# Side-chain swaps in a minibinder against a Roadblock/LAMTOR2 protein

The starting design was a 67-residue minibinder with two strands and two helices, and it had no reliable placement on its target, a Roadblock/LAMTOR2 domain-containing protein from Thermotogota.

Target sequence: MLESEIQKFVMELESLSPELGIELRLINEKGESLGTELPCRVPSLSIALAVSTGTRSTTSSEGILVSVIPVNVRGNKFLLAVFGEVTQDTGYRLLSKLPELIMRSGNHGQL

Starting binder: SRRRIIPFRENGRRIFVEVALPGEEPEEEEEEEDARDVAEFGREFGGVSARRARRFLRRVYDILVNN

Here is the predicted structure of the unmutated complex.
Amino acid sequence: MLESEIQKFVMELESLSPELGIELRLINEKGESLGTELPCRVPSLSIALAVSTGTRSTTSSEGILVSVIPVNVRGNKFLLAVFGEVTQDTGYRLLSKLPELIMRSGNHGQL
Amino acid sequence: SRRRIIPFRENGRRIFVEVALPGEEPEEEEEEEDARDVAEFGREFGGVSARRARRFLRRVYDILVNN
């Protein structure tokens, strides 16, 4: 019941990935994907920072940028993992800022 | 308080960590800075317009927050 609701959100979230050439995944606090398999391993430091302090982080692994954002979905603590191909320092800055851009997009709706 | 994204180096790897910085308050210009960043994000990661990039971000927000 709750799992099927979470799966619905996961599938909807992952359906947005093709629009911008990034990949979105929802993962649990153990680093396991709730939907489609991860494009690469999420660094355990990134998971630990998100779980223990709520800290967002972005790092690279083999040319793939991985951003980890703690999120709450239906009262469950999950992590949003965002994967993008590193092209230059601008990509690092923008992908690292992505969690903030997402959260502030909701605030613009209250205009 | 405002959060900042700080680059670090650790064992030859680059990691970007968001930290909270008390007392920092650039709130008035945030909406215009966000508009520029959204436009850059659309260009960098999809070659799409700022309007389409903003719609994408709102859809992600809606999924994550209005579940």

All structures and outcomes here were predicted by computation, and none was checked at the bench. Each candidate was made from, and compared with, the incumbent, meaning the best design so far. Residues belong to the binder unless marked as the target's.

## Candidate 1

Glu30Gln + Gly46Ala scored far above the start and became the incumbent. The binder now had a defined position, with helix 1 setting Gln30 against target Arg104 and Ala46 against target Leu20. Alanine may have steadied the helix while adding nonpolar surface, and glutamine may have eased repulsion within a run of glutamates. Neither swap was tried alone.

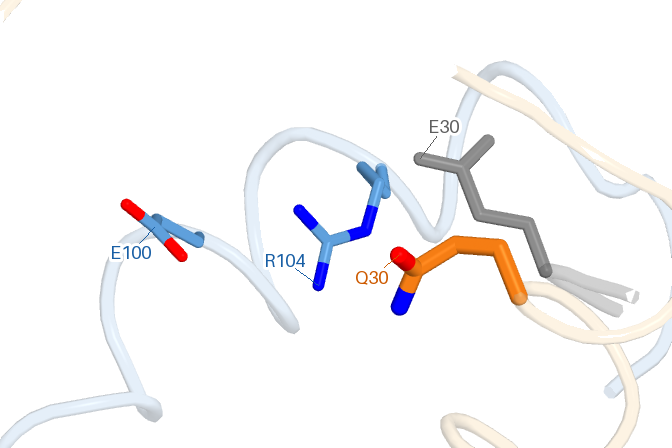
Glu30Gln is shown with the old side chain gray, the new one orange, and target Glu100 and Arg104 blue. Here and below, any dashes link polar atoms that lie close in one sampled model; only those that persist from model to model count as bonds in the text.

## Candidate 2

Val60Ala + Asn66Leu was predicted to be tolerated, scoring about level with the incumbent, and was not kept. In helix 2, Val60 had touched target Leu16, Leu24 and Ile102, whereas the shorter alanine reached only the last. The backbone of loop residue 66 gained a hydrogen bond to target Arg74 as Asn67 stopped packing there, so gains and losses may have cancelled.

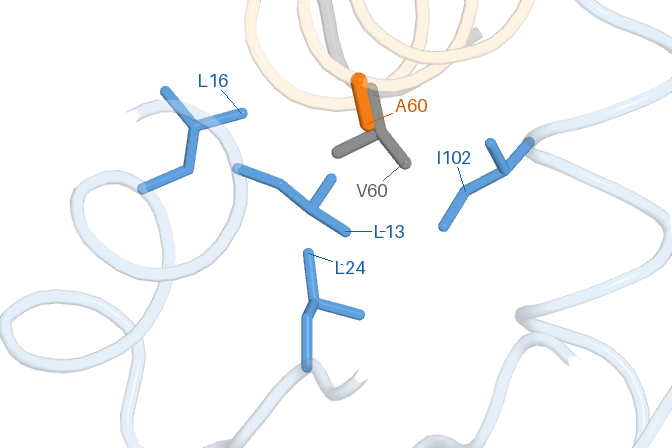
Val60Ala is shown with target Leu13, Leu16, Leu24 and Ile102.

## Candidate 3

Leu21Asn + Glu44Leu made no appreciable difference, and the incumbent stayed. Loop residue Asn21 only grazed target Thr55, while position 44 in helix 1 traded target Leu94 for target Thr90. Strand 2 gained one backbone hydrogen bond and lost another, suggesting a reshuffle without net benefit.

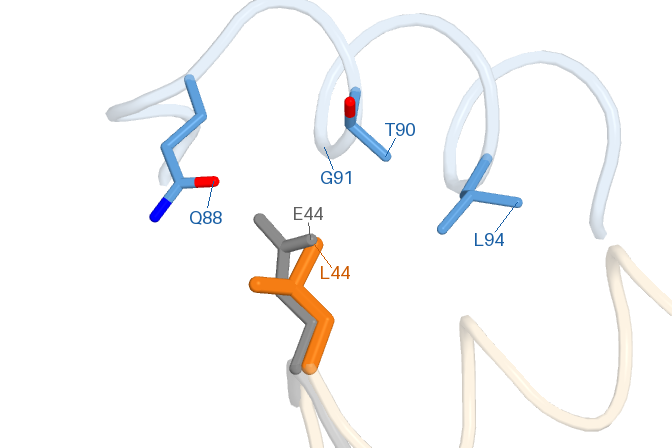
Glu44Leu appears beside target Gln88, Thr90, Gly91 and Leu94.

## Candidate 4

Ile6Leu + Asp37Tyr was predicted to be severely damaging, leaving no dependable pose. Ile6 in strand 1 had rested on target Leu45. Asp37 in helix 1 had formed salt bridges with target Arg93 and Lys97 while touching target Leu94 and Leu101. Bulky, neutral tyrosine could not replace those bridges, a plausible cause, although the strand swap may also have mattered.

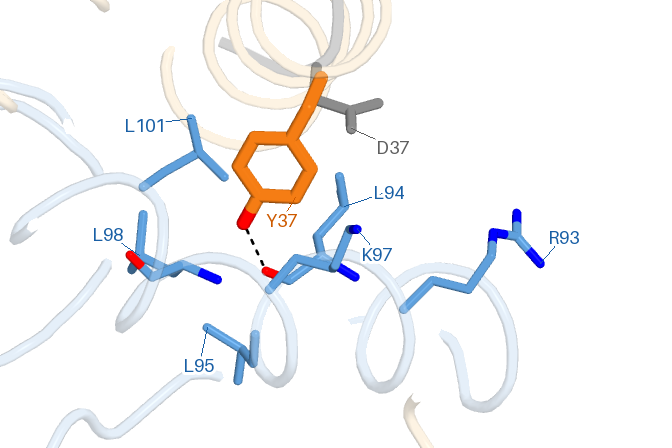
Asp37Tyr is drawn with target Arg93, Leu94, Lys97 and Leu101.

## Candidate 5

Glu10His + Val17Tyr scored far below the incumbent and could not be placed reliably. Glu10 in strand 1 had touched target Pro43 and hydrogen-bonded to target Ser44, while Val17 in strand 2 lay against target Leu45. Histidine may have broken those bonds, or tyrosine may have crowded a site suited to compact valine.

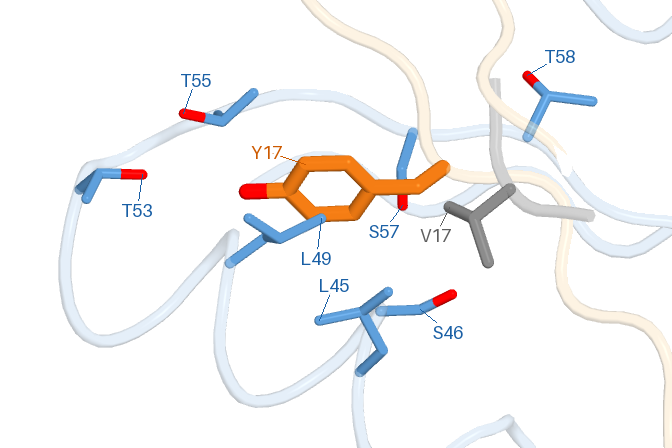
Val17Tyr is overlaid on the earlier pose, near target Leu45, Ser46 and Leu49.

## Candidate 6

With Arg54Leu + Asn67Asp, the design fell far below the incumbent and its position became uncertain. Arg54 in helix 2 had hydrogen-bonded to the backbone of target Leu111, which a leucine side chain cannot do. Terminal Asn67 had bonded to target Arg74. Aspartate might have been expected to suit that arginine, but the paired swap hid its own effect.

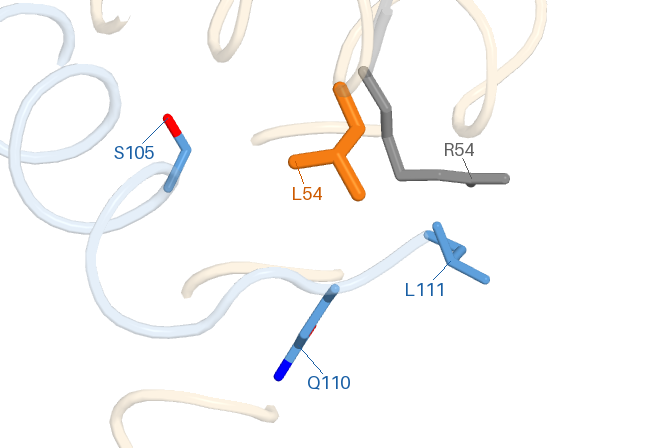
Arg54Leu is shown with target Ser105, Gln110 and Leu111.

## Candidate 7

Glu10Leu + Arg54Pro was predicted to be highly damaging, and no convincing complex emerged. Both swaps removed hydrogen-bonding side chains, whose partners had been target Ser44 and Leu111 respectively. Proline, which lacks a backbone amide hydrogen, may also have distorted helix 2.

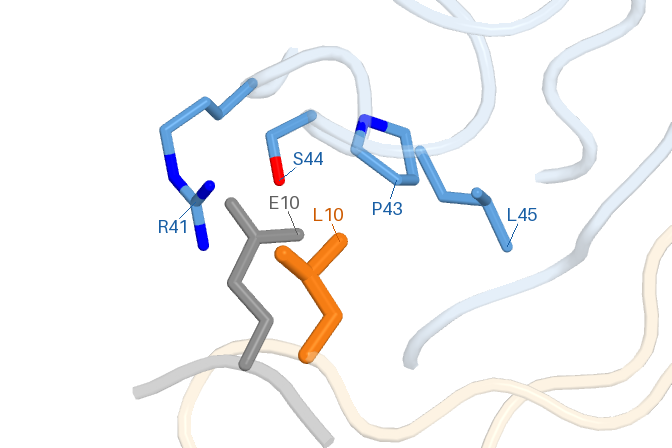
Glu10Leu is overlaid on the earlier pose, beside target Arg41, Pro43 and Ser44.

## Candidate 8

Tyr61Ile + Val65Leu scored far below the incumbent, with no settled placement. In helix 2, Tyr61 had spread across target Ile102, Met103 and Gly106, whereas Val65 only brushed that methionine. Losing the broad ring seemed the likelier problem, since isoleucine covers less surface.

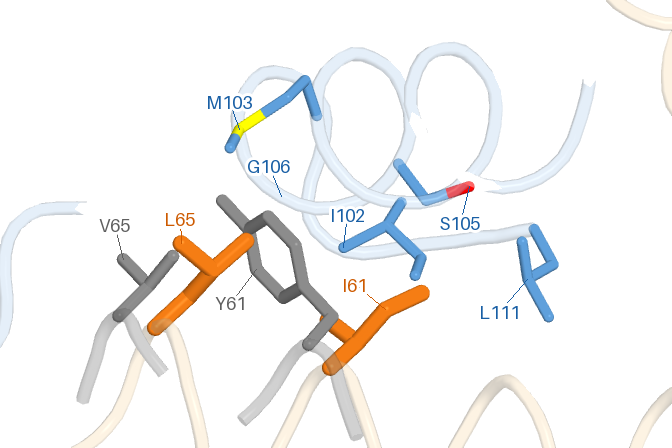
Tyr61Ile and Val65Leu appear with target Ile102, Met103 and Gly106.

## Candidate 9

The prediction for Asp37Pro + Val60Ala was strongly damaging, with no trustworthy pose. Because Val60Ala had been tolerated in candidate 2, suspicion fell on proline. It removed the charge that paired with target Arg93 and Lys97, and probably disrupted helix 1 as well.

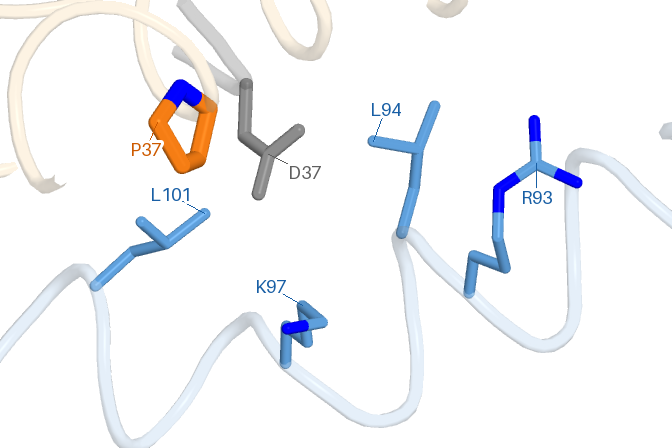
Asp37Pro is drawn with target Arg93, Leu94, Lys97 and Leu101.

## Candidate 10

Ile15Arg + Val60Ala was predicted to be advantageous, and both swaps were carried forward. In strand 2, Ile15 had leaned on target Pro43, whereas Arg15 sat near the similarly charged target Arg41. Ala60 again kept only target Ile102, and Glu10 lost its bonds to target Ser44.

Those changes did not explain the gain. The strands may have settled better, since Ile6, Phe8 and Val17 picked up contacts with target Leu49, Pro43 and Ser46 respectively.

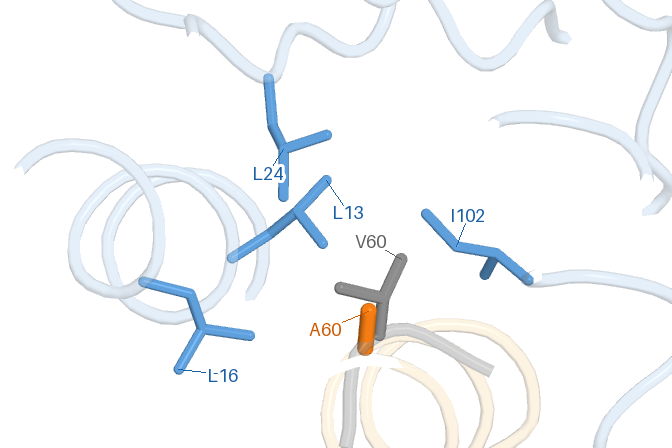
Val60Ala appears among target Leu13, Leu16, Leu24 and Ile102.

## Candidate 11

Gln30Asp + Glu33Asp scored far below the new incumbent and lacked a clear binding position. Gln30 had lain against target Arg104, and Glu33 had formed a salt bridge with target Lys97. Aspartate offered a suitable charge for both partners, but its shorter reach and lower helix propensity may have outweighed that.

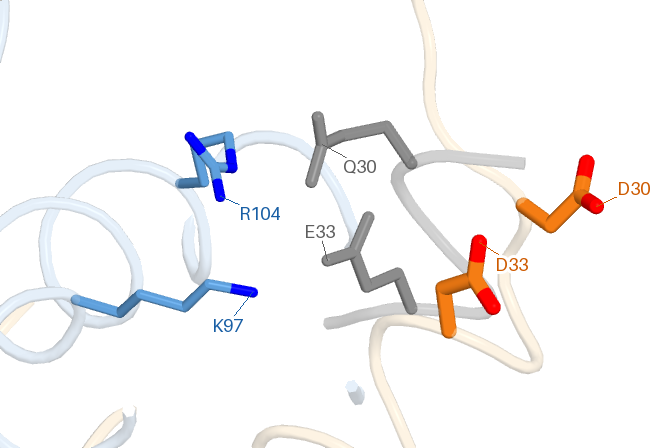
Gln30Asp and Glu33Asp are overlaid on the earlier pose, with target Lys97 and Arg104.

## Candidate 12

Leu57Tyr + Tyr61Leu was predicted to be very damaging, and the binder no longer docked convincingly. Leu57 in helix 2 had nestled against target Leu98 and Ile102, where a larger, hydroxyl-bearing ring may not have fitted. As in candidate 8, Tyr61 gave way to an aliphatic residue, which was consistent with a need for its ring.

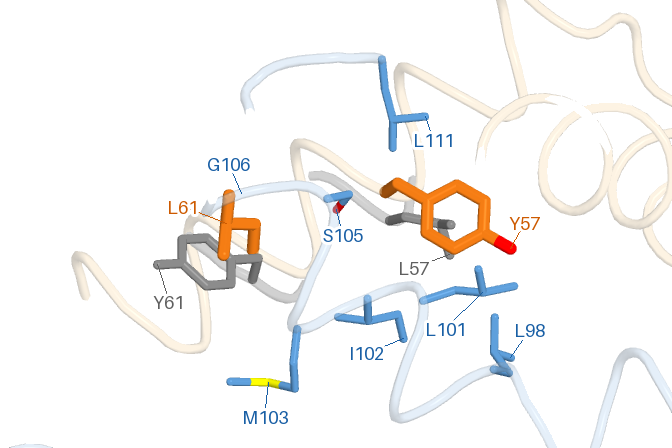
Leu57Tyr and Tyr61Leu are shown with target Leu98, Ile102, Met103 and Gly106.

## Candidate 13

Asp37Ser + Ile63Leu landed far below the incumbent, without a reliable pose. Serine became the third uncharged replacement to fare badly opposite target Arg93 and Lys97, suggesting that the lost charge mattered. However, Ile63 in helix 2 had contacted target Phe9, Glu12, Leu13 and Leu16, so its reshaping could also have contributed.

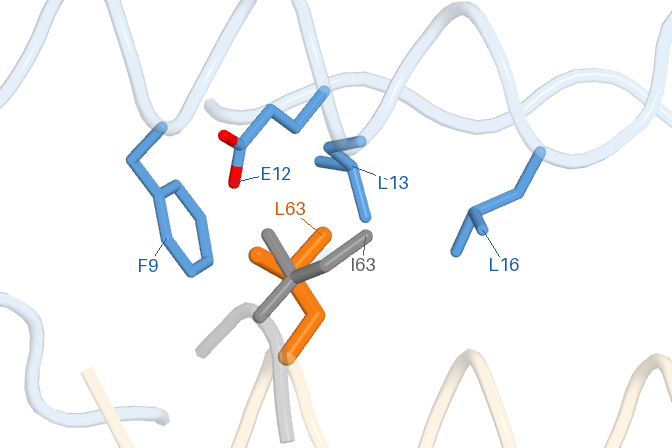
Ile63Leu is drawn with target Phe9, Glu12, Leu13 and Leu16.

## Candidate 14

Phe56Leu, on its own, scored above the incumbent and replaced it. In helix 2, phenylalanine had touched only target Leu20, while leucine also reached target Glu19. Phe45 moved from target Ile22 to target Gly91 and Leu94, and Arg15 gained a hydrogen bond to target Thr59. The smaller side chain perhaps let both helices seat more comfortably.

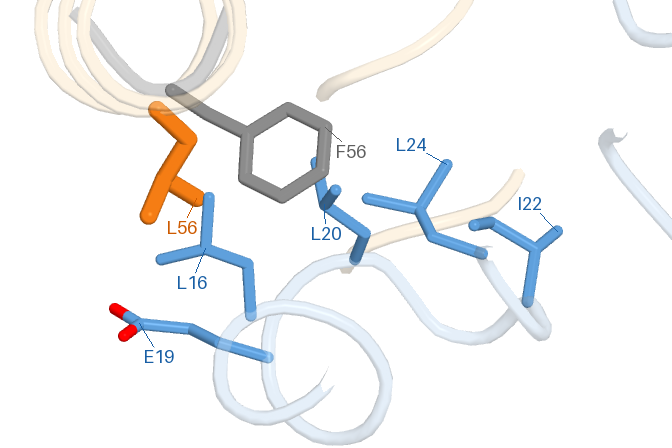
Phe56Leu appears beside target Leu16, Glu19, Leu20 and Ile22.

## Candidate 15

Arg3Thr + Ile63Ser was predicted to be advantageous and became the incumbent. Position 3 in strand 1 only skimmed target Arg56, before and after. Ser63 kept contact with target Glu12 and Leu13 but gave up target Phe9.

Meanwhile, Leu57 reached target Leu20, Leu64 reached target Leu26, and Arg59 switched its salt bridge from target Glu12 to target Glu19. Less bulk at position 63 may have let helix 2 shift, although neither swap was isolated.

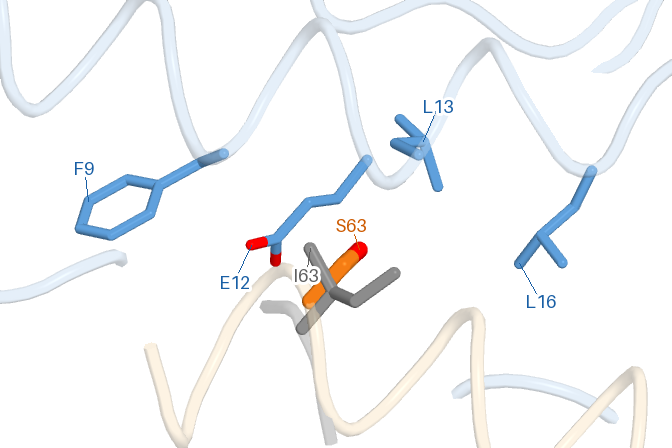
Ile63Ser is shown with target Phe9, Glu12, Leu13 and Leu16.

## Candidate 16

Arg54Met + Arg58Lys scored far below the incumbent and left the placement unresolved. Arg54 had no consistent target contact by then, but Arg58 had touched target Gly106 and hydrogen-bonded to the backbone of target Gly109. Lysine kept the charge but may have lacked the right bonding geometry. A role for Arg54 within the binder also remained possible.

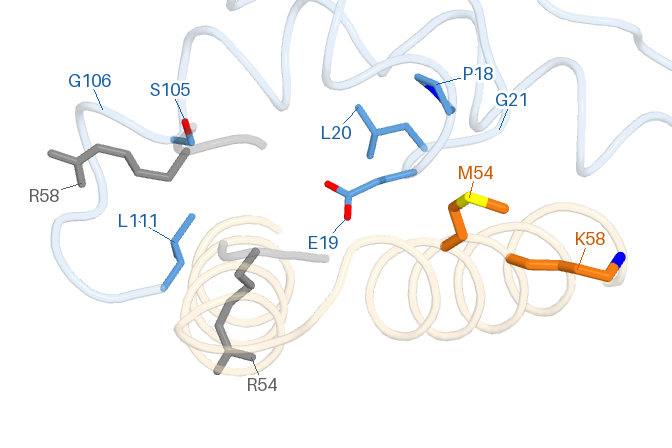
Arg54Met and Arg58Lys are overlaid on the earlier pose, with target Glu19, Leu20, Gly106 and Leu111.

## Candidate 17

Glu18Lys alone was predicted to be strongly damaging and was dropped. This strand 2 position kept its backbone pairing with target Thr58, but its hydrogen bond to target Tyr92 became simple packing. Arg15 also lost its bond to target Thr59, while Asn66 gained a backbone bond to target Arg74. The likely problem was that lysine could not accept a hydrogen bond from the tyrosine hydroxyl.

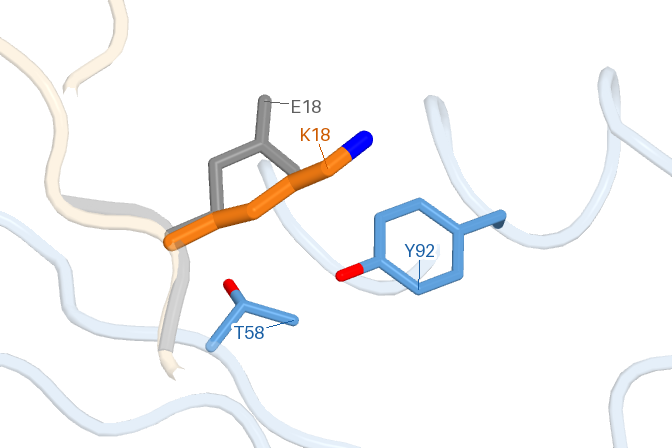
Glu18Lys is drawn with target Thr58 and Tyr92.

## What this target wants from a binder

The best design overall was candidate 15, which scored far above the start and had a confidently predicted interface. It carried Arg3Thr + Ile15Arg + Glu30Gln + Gly46Ala + Phe56Leu + Val60Ala + Ile63Ser.

Final binder: SRTRIIPFRENGRRRFVEVALPGEEPEEEQEEEDARDVAEFGREFAGVSARRARRLLRRAYDSLVNN

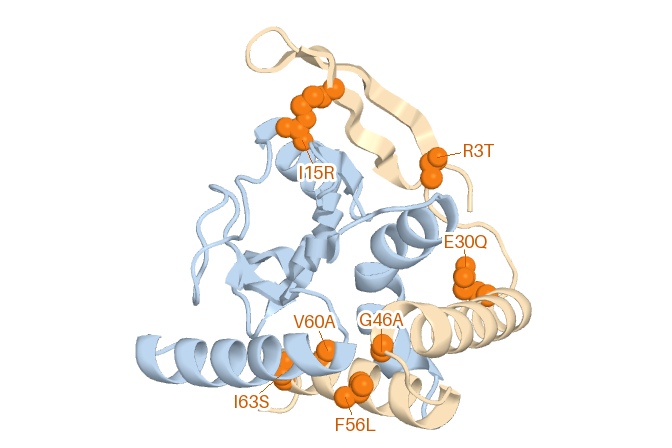
The final complex is shown with the target pale blue, the binder pale orange, and side chains differing from the start as orange spheres.

The predictions favored a strand running along target residues 55 to 59, held by backbone bonds from Phe16, Glu18 and Ala20. Nonpolar Ile6, Phe8, Val17 and Val19 covered the patch around target Leu45 and Leu49. In helix 1, acidic residues at 33, 34, 37 and 40 complemented target Arg93, Lys97 and Arg104. Helix 2 did best with leucines at 56, 57 and 64, arginine at 58, tyrosine at 61 and small residues at 60 and 63.

The clearest preferences came from single swaps: leucine over phenylalanine at 56, and glutamate over lysine at 18. Paired swaps argued, less directly, against neutralizing Asp37, putting proline in either helix, placing tyrosine at 17 or 57, removing the ring at 61, or replacing Arg54. Even swaps that preserved charge, as at 33 and 58, could not be assumed safe.